Editing a minibinder against a plant chitinase

The binder covered a largely helical surface of a flowering-plant chitinase, where aromatic and aliphatic side chains lie among scattered charges. All structures and binding outcomes here were computed, not measured.

Target sequence: MTNGFKTLGGNYNYGQADKAIGKDLIANLDLVATDPVVSFRTTIWFWMTPQGNKPSSHDVITGRWSPSAADTSAGRVPGYGVITNIINGGLECGHGQDDRVASRIEFYRRYSQILGVSPGDNLDCYNQRPFA

Starting binder, 66 residues forming three helices: MSEEKKKLLDKMNTVVNEALREFRDFLKSDDKEKYKKAKQDLVTVIFALYANVFPDAIEKLFKYKE

This is the structural model for those sequences.
Amino acid sequence: MTNGFKTLGGNYNYGQADKAIGKDLIANLDLVATDPVVSFRTTIWFWMTPQGNKPSSHDVITGRWSPSAADTSAGRVPGYGVITNIINGGLECGHGQDDRVASRIEFYRRYSQILGVSPGDNLDCYNQRPFA
Amino acid sequence: MSEEKKKLLDKMNTVVNEALREFRDFLKSDDKEKYKKAKQDLVTVIFALYANVFPDAIEKLFKYKE
Repeated sequence: MTNGFKTLGGNYNYGQADKAIGKDLIANLDLVATDPVVSFRTTIWFWMTPQGNKPSSHDVITGRWSPSAADTSAGRVPGYGVITNIINGGLECGHGQDDRVASRIEFYRRYSQILGVSPGDNLDCYNQRPFA
Repeated sequence: MSEEKKKLLDKMNTVVNEALREFRDFLKSDDKEKYKKAKQDLVTVIFALYANVFPDAIEKLFKYKE
């Protein structure tokens, strides 16, 4: 019932480099998404879609999110940490150091280093109030 | 594709393969909650890395679904 998204390289009409990167992402996500409940379509939708008072994770990473006054009061700032808050903040954020958060940061930091890019600032959500 | 973008894409594939290797045991877990958490973490990290270096490709992939 969720096959309305035919995305594996056939329907996209964009530049050669972007097309190759898109195919690579689809292939890599297929390797990860061995569970039939988790599909590429659902995953990219969640990444790209703001929900309620949560920005999209994409807007956070790309520097397009401007925190509201409520976000600032809650300690929510641009960076990898607020993405953890978007995804699982109720369990992992706002109660100080958390081993699950630290582990996720360590993966992100190490992989960023391999890729040759900065992981940026504000990597944890230890003191961010969860989104409502 | 430029040589710079090709090198960056090759590095990205190295990172993804390393991530899949490191998460392998968690992704084979019989514990449903550990499996779900590991998959969420892996997907989140992969998307964050792609969005950092190739944001236009992700945006076009999402928007072109119409």

Each mutant was built on, and compared with, the best design so far, called the parent sequence. Its edits came together, so explanations are inferences. Residues belong to the binder unless marked as the target's.

Mutant 1. The K5R + K37R + F54Y change seemed to hurt predicted binding. In helix 1, R5 gained a salt bridge to target D18, but in helix 2, R37 lost the lysine's bridge to target E92. Loop residue 54 still touched target I21. This exchange of charge pairs did not clearly explain the decline.

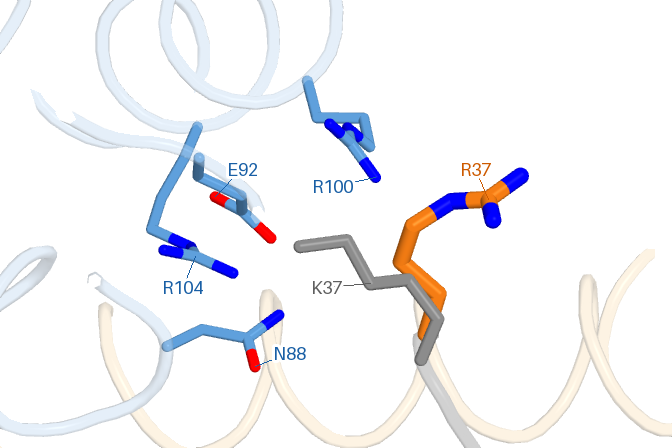
K37R near target E92, R100 and R104, with the old side chain gray, the new one orange and target residues blue. The close-ups each come from a single predicted structure, whose polar contacts are dashed; a bond that most other predictions lack is treated as absent in the text.

Mutant 2. F47I + A51S + E59D was neutral for modelled binding. In helix 2, the smaller I47 lost target L25 and T43, while S51 added hydrogen bonds to target W47 and H58. In helix 3, D59 kept the salt bridge to target R64. Lost packing and new polar contacts may have cancelled.

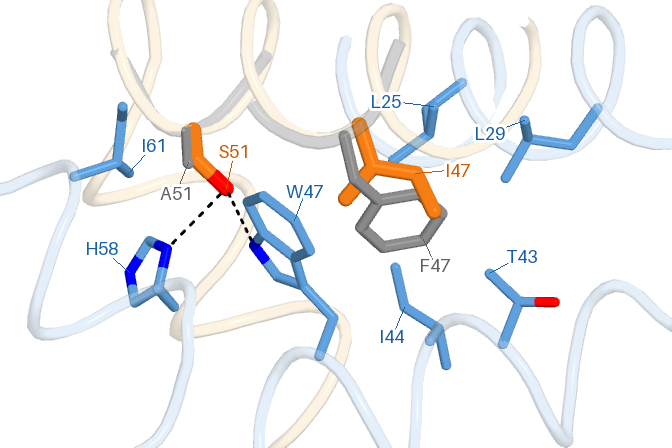
F47I and A51S among target L25, T43, W47 and H58.

Mutant 3. Following N13K + L42N + A57K, the target was predicted to be bound less well than by the parent sequence. N13, in helix 1, had hydrogen-bonded to target D24 and N28, and A57, in helix 3, had fitted against target D18 and I21. Neither lysine found a steady partner. In helix 2, N42 lost the leucine's contact with target V32, and the binder shifted.

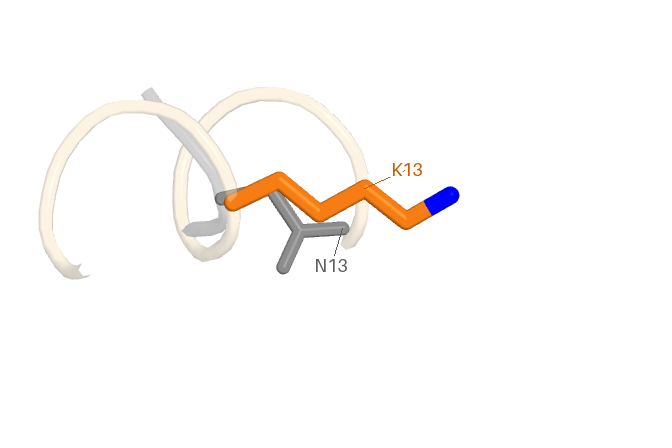
N13K, with the old binder laid onto the new pose and no target residue close enough to draw.

Mutant 4. Swapped into the parent sequence, Y35I + K39M + I58R severely impaired computed binding. Position 35 lost its hydrogen bond to target T34, and position 39 left target V32. In helix 3, I58 had lain against target L25 and H58, whereas R58 met target M48 in a shifted pose. A charge may have suited this largely nonpolar site poorly.

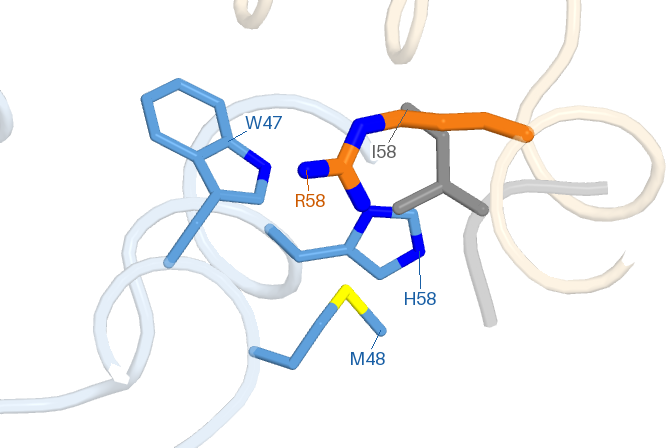
I58R near target W47, M48 and H58, with the old binder laid onto the new pose.

Mutant 5. As a result of N13H + E59F + K65W, predicted affinity decreased. H13 lacked the asparagine's hydrogen bonds, and F59 could not keep the glutamate's links to target H58 and R64. The pose moved, placing F59 on target L8 and I44 and the tail's W65 on target F40, apparently without making up the loss.

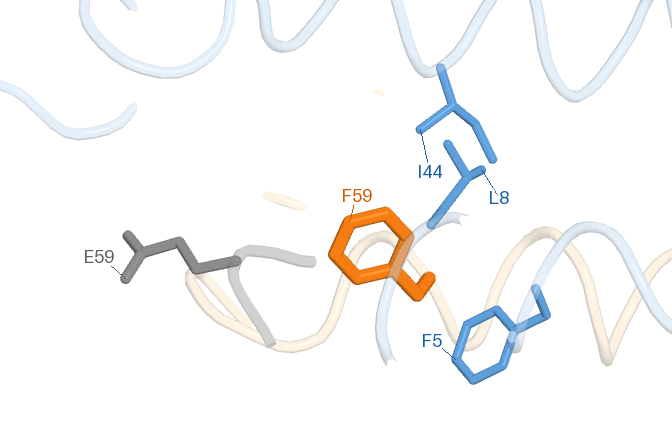
E59F near target F5, L8 and I44, with the old binder laid onto the new pose.

Mutant 6. Following E22V + A51S + I58M, the complex showed improved modelled binding. In helix 1, V22 kept target F107 but gave up polar links to target R110 and Y111. The small hydroxyl side chain of S51 hydrogen-bonded to target W47 and H58, while flexible, nonpolar M58 stayed against target L25. A51S had also appeared in neutral mutant 2, so it could not take sole credit. All three edits entered the parent sequence.

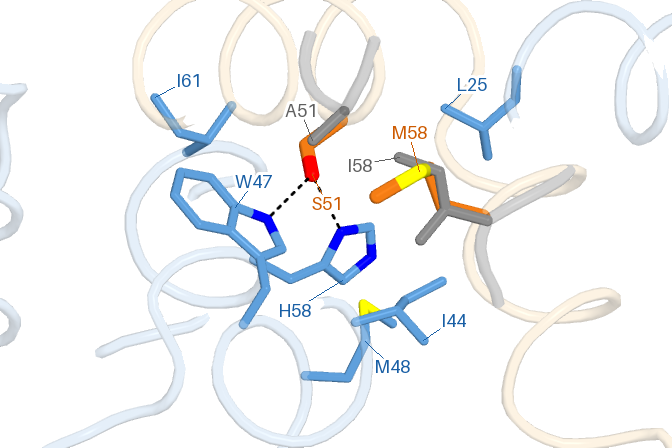
A51S and I58M beside target L25, W47, H58 and I61.

Mutant 7. N13E + K37Y + L42Q seemed to do nothing to predicted binding. E13 lost the hydrogen bond to target N28. Y37 still leaned on target R100 and removed a positive charge near target R104. Position 42, which now faced target F107 and Y111, hydrogen-bonded to that tyrosine as glutamine, perhaps offsetting the loss.

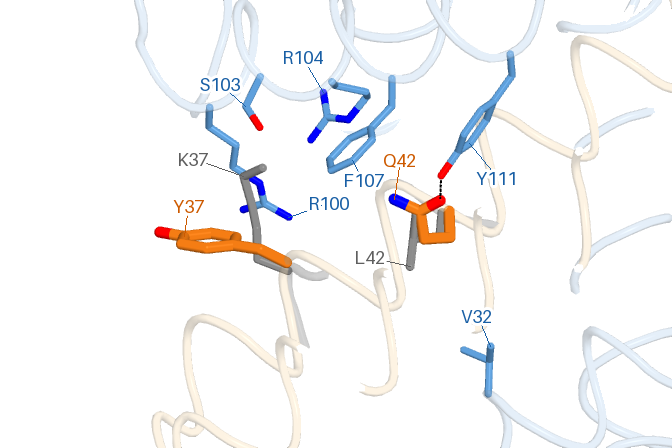
K37Y and L42Q near target R100, R104, F107 and Y111.

Mutant 8. V16I + A19G + M58V badly hurt computed binding. In helix 1, I16 kept target N28, but G19 largely lost the alanine's contact with target Y111, and glycine also tends to destabilize helices. The shorter V58 touched target H58 instead of L25, suggesting that reach mattered there.

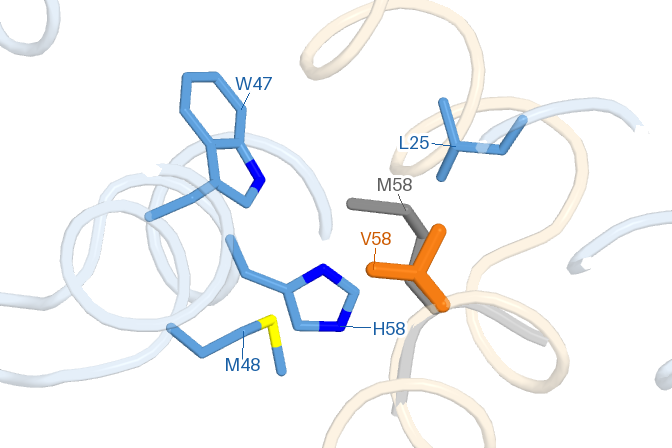
M58V near target L25, M48 and H58.

Mutant 9. Following L9T + M12A + L42A, the target was expected to be bound far less well. Each edit shortened a side chain. In helix 1, positions 9 and 12 drew back from target D24 and L115, while A42 no longer packed against target F107 and Y111. The interface was probably left underfilled.

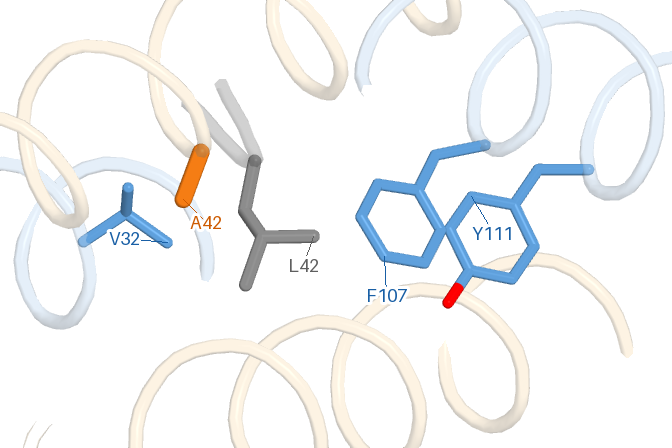
L42A near target V32, F107 and Y111.

Mutant 10. In the parent sequence, F23Y + L42E + V45Q sharply impaired predicted binding. Position 23 had only slight contact to lose. E42 merely grazed target Y111. Its helix 2 neighbor Q45 hydrogen-bonded to the backbone of target R104 but lost the valine's contact with target Y108. Desolvating a charge and an amide beside these aromatic rings may have been costly.

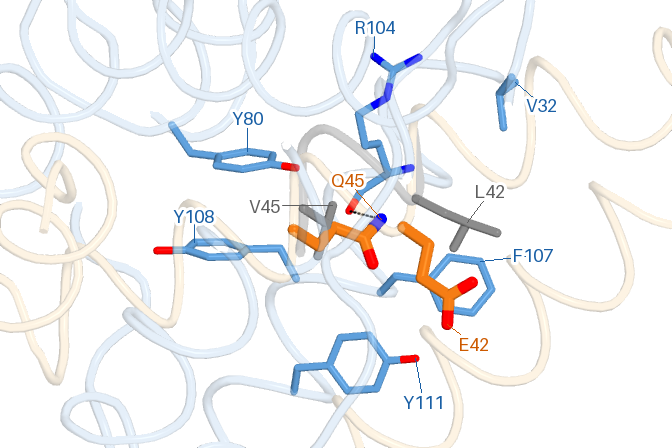
V45Q and L42E beside target R104, F107, Y108 and Y111.

Mutant 11. With L9V + L49K + Y50W, modelled affinity fell. V9 lost target D24. Late in helix 2, K49 hydrogen-bonded to target S112 but lost target Y111 and brought charge into a hydrophobic patch. W50, lacking tyrosine's hydroxyl, gave up hydrogen bonds to target D24 and N28, along with packing against target L25.

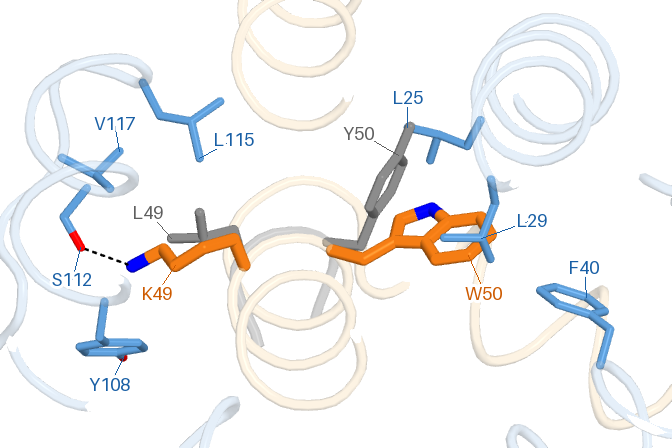
L49K and Y50W near target L25, Y108, S112 and L115.

Mutant 12. Following K11R + D41N + L49Y, the complex showed greatly impaired predicted binding. No reliable pose emerged, so the new contacts were unknown. K11, in helix 1, had touched target L115. Asparagine could not replace the salt bridge from D41 to target R104, and tyrosine may have overfilled the leucine's place among target Y108, Y111 and L115.

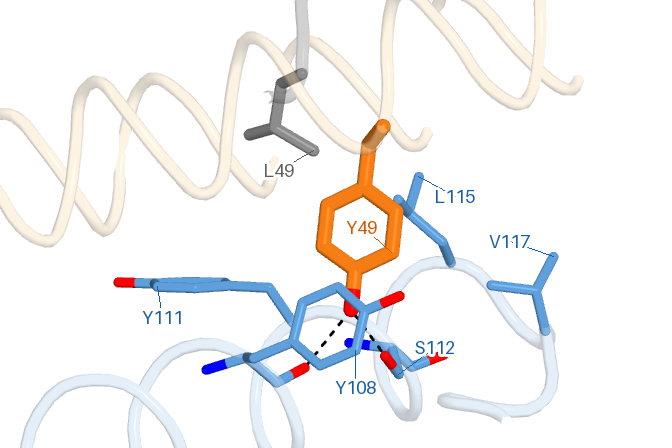
L49Y with target Y108, Y111, S112 and L115.

Mutant 13. L42F + K60I + K65N appeared to leave computed binding unchanged. F42 moved from the target's aromatic rings to target L29. In helix 3, I60 traded a salt bridge with target D18 for packing on target Y14, while K5 picked up a bridge to that aspartate, possibly compensating. N65 lost a backbone hydrogen bond to target R41.

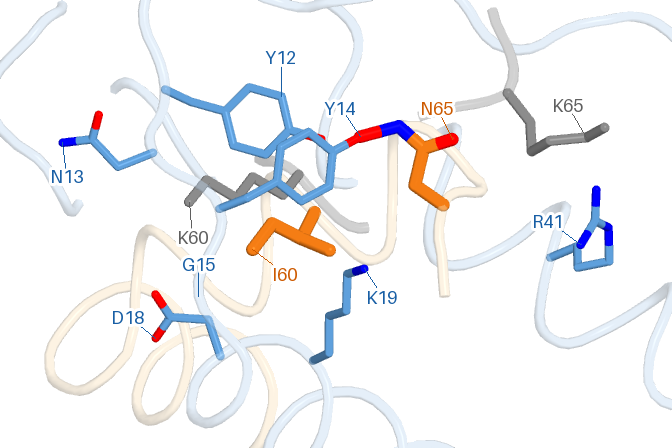
K60I and K65N near target Y14, D18 and R41.

Mutant 14. M12L + V43L + Y64L hurt predicted binding. L12 retained target L115, and L43, in helix 2, pressed closer to target T43. The clearest loss came at the end of helix 3, where Y64 had rested on target Y14 and leucine found no steady partner.

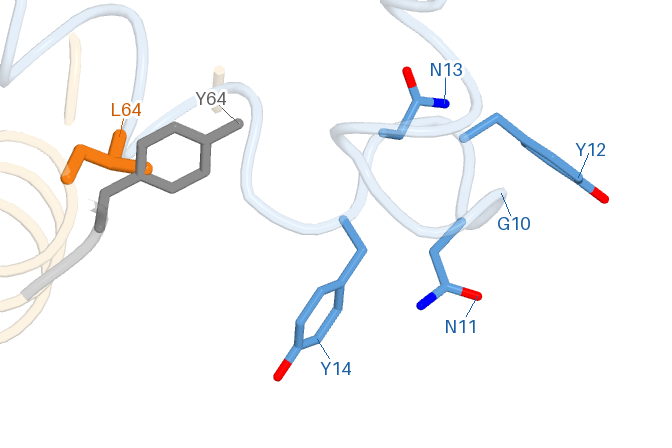
Y64L near target Y12, N13 and Y14.

Mutant 15. Following V16M + Y64K + K65R, the target was predicted to be bound about as well as before. M16 kept target N28, and K64 exchanged target Y14 for target F5, so an aromatic ring seemed dispensable there. R65 packed against target W45 but brought like charge near target R41.

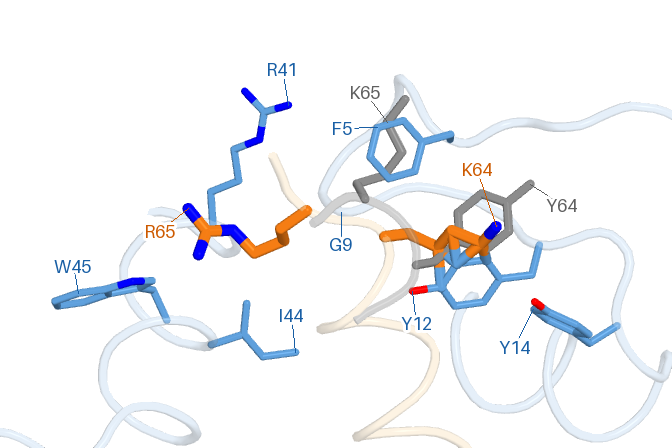
Y64K and K65R near target F5, Y14, R41 and W45.

Mutant 16. Introducing L8Y + V45M + F62I impaired modelled binding. In helix 1, Y8 made firmer contact with target L115, while in helix 3, I62 kept target M48 but lost target W45. M45 retained the valine's aromatic partners, yet L42 lost target F107 and Y111, perhaps crowded out by its longer neighbor.

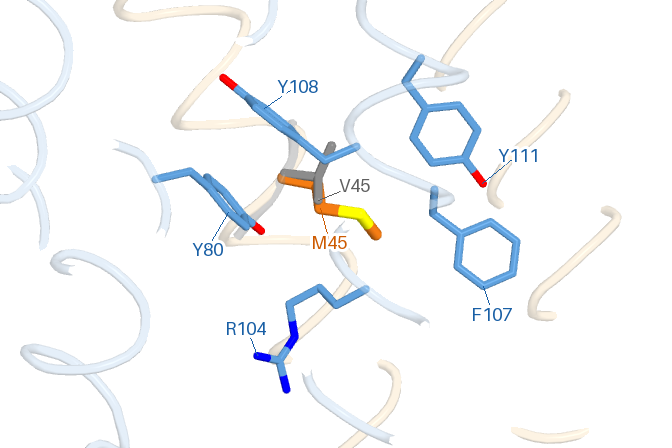
V45M against target F107, Y108 and Y111.

Mutant 17. As a result of A19Y + V45W + K65S, predicted affinity dropped steeply. Y19 moved from target Y111 to target F107, W45 additionally reached target Y80, and S65 exchanged target R41 for target F5. V22 and D41 both lost target F107, suggesting that the large rings displaced existing packing.

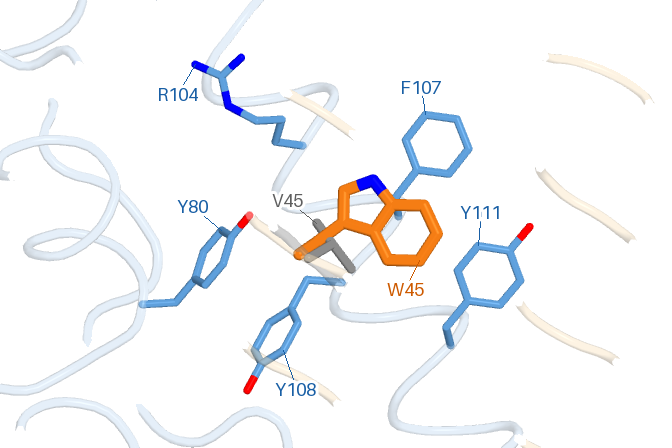
V45W among target Y80, F107, Y108 and Y111.

Mutant 18. Following K11R + L42N + F62R, the complex showed improved computed binding. R11 and R62 kept packing against target L115 and M48, respectively, and added hydrogen bonds to those residues' backbones, although R62 lost target W45 and approached the like charge of target R64. N42 kept target F107 and Y111 while hydrogen-bonding to the tyrosine. K11R and L42N had each appeared in poorer mutants, so context probably mattered. All three edits were kept.

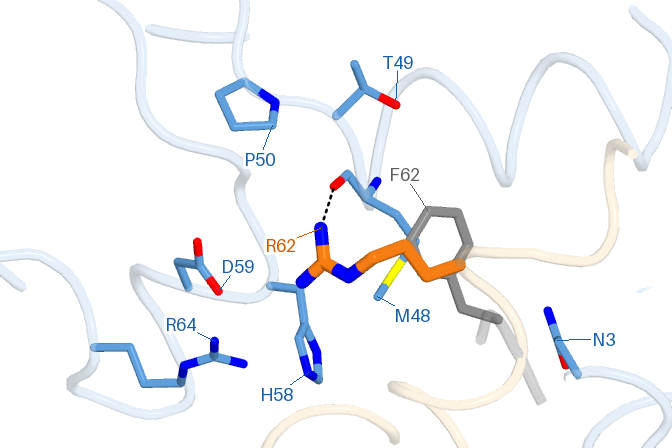
F62R near target M48, D59 and R64.

Mutant 18 was the best design overall, predicted to bind far better than the start and with a confidently modelled interface. It carried K11R + E22V + L42N + A51S + I58M + F62R.

Final sequence: MSEEKKKLLDRMNTVVNEALRVFRDFLKSDDKEKYKKAKQDNVTVIFALYSNVFPDAMEKLRKYKE

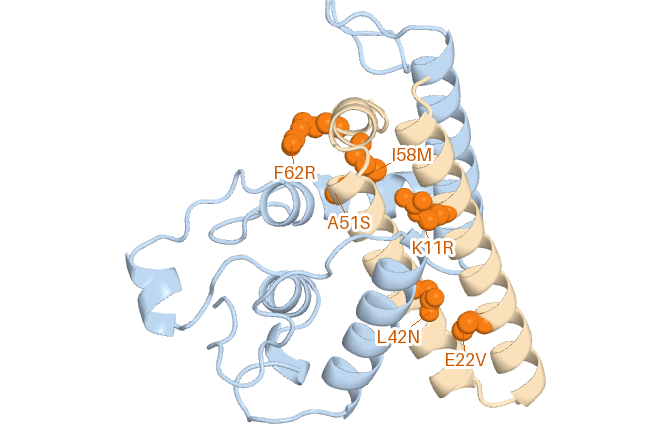
The final complex, with the target pale blue, the binder pale orange and side chains that differ from the start as orange spheres.

The predictions favored close, uncrowded packing on target F107, Y108, Y111 and L115, supplied by alanine at binder position 19, valine at 45, leucine at 49 and a long nonpolar side chain at 12. Position 42 accepted a neutral amide able to hydrogen-bond to target Y111. Around target L25, N28, W47 and H58, they favored F47, the hydroxyl groups of Y50 and S51, and methionine at 58. The preferred designs also kept acids at 41 and 59, facing target R104 and R64, and the best added arginines at 11 and 62 that reached the target's backbone.

Although no edit was tested alone, the predictions argued against extra bulk at 19, 45 and 49, charge at 42, 49 and 58, and shortened side chains at 9, 12, 19 and 58.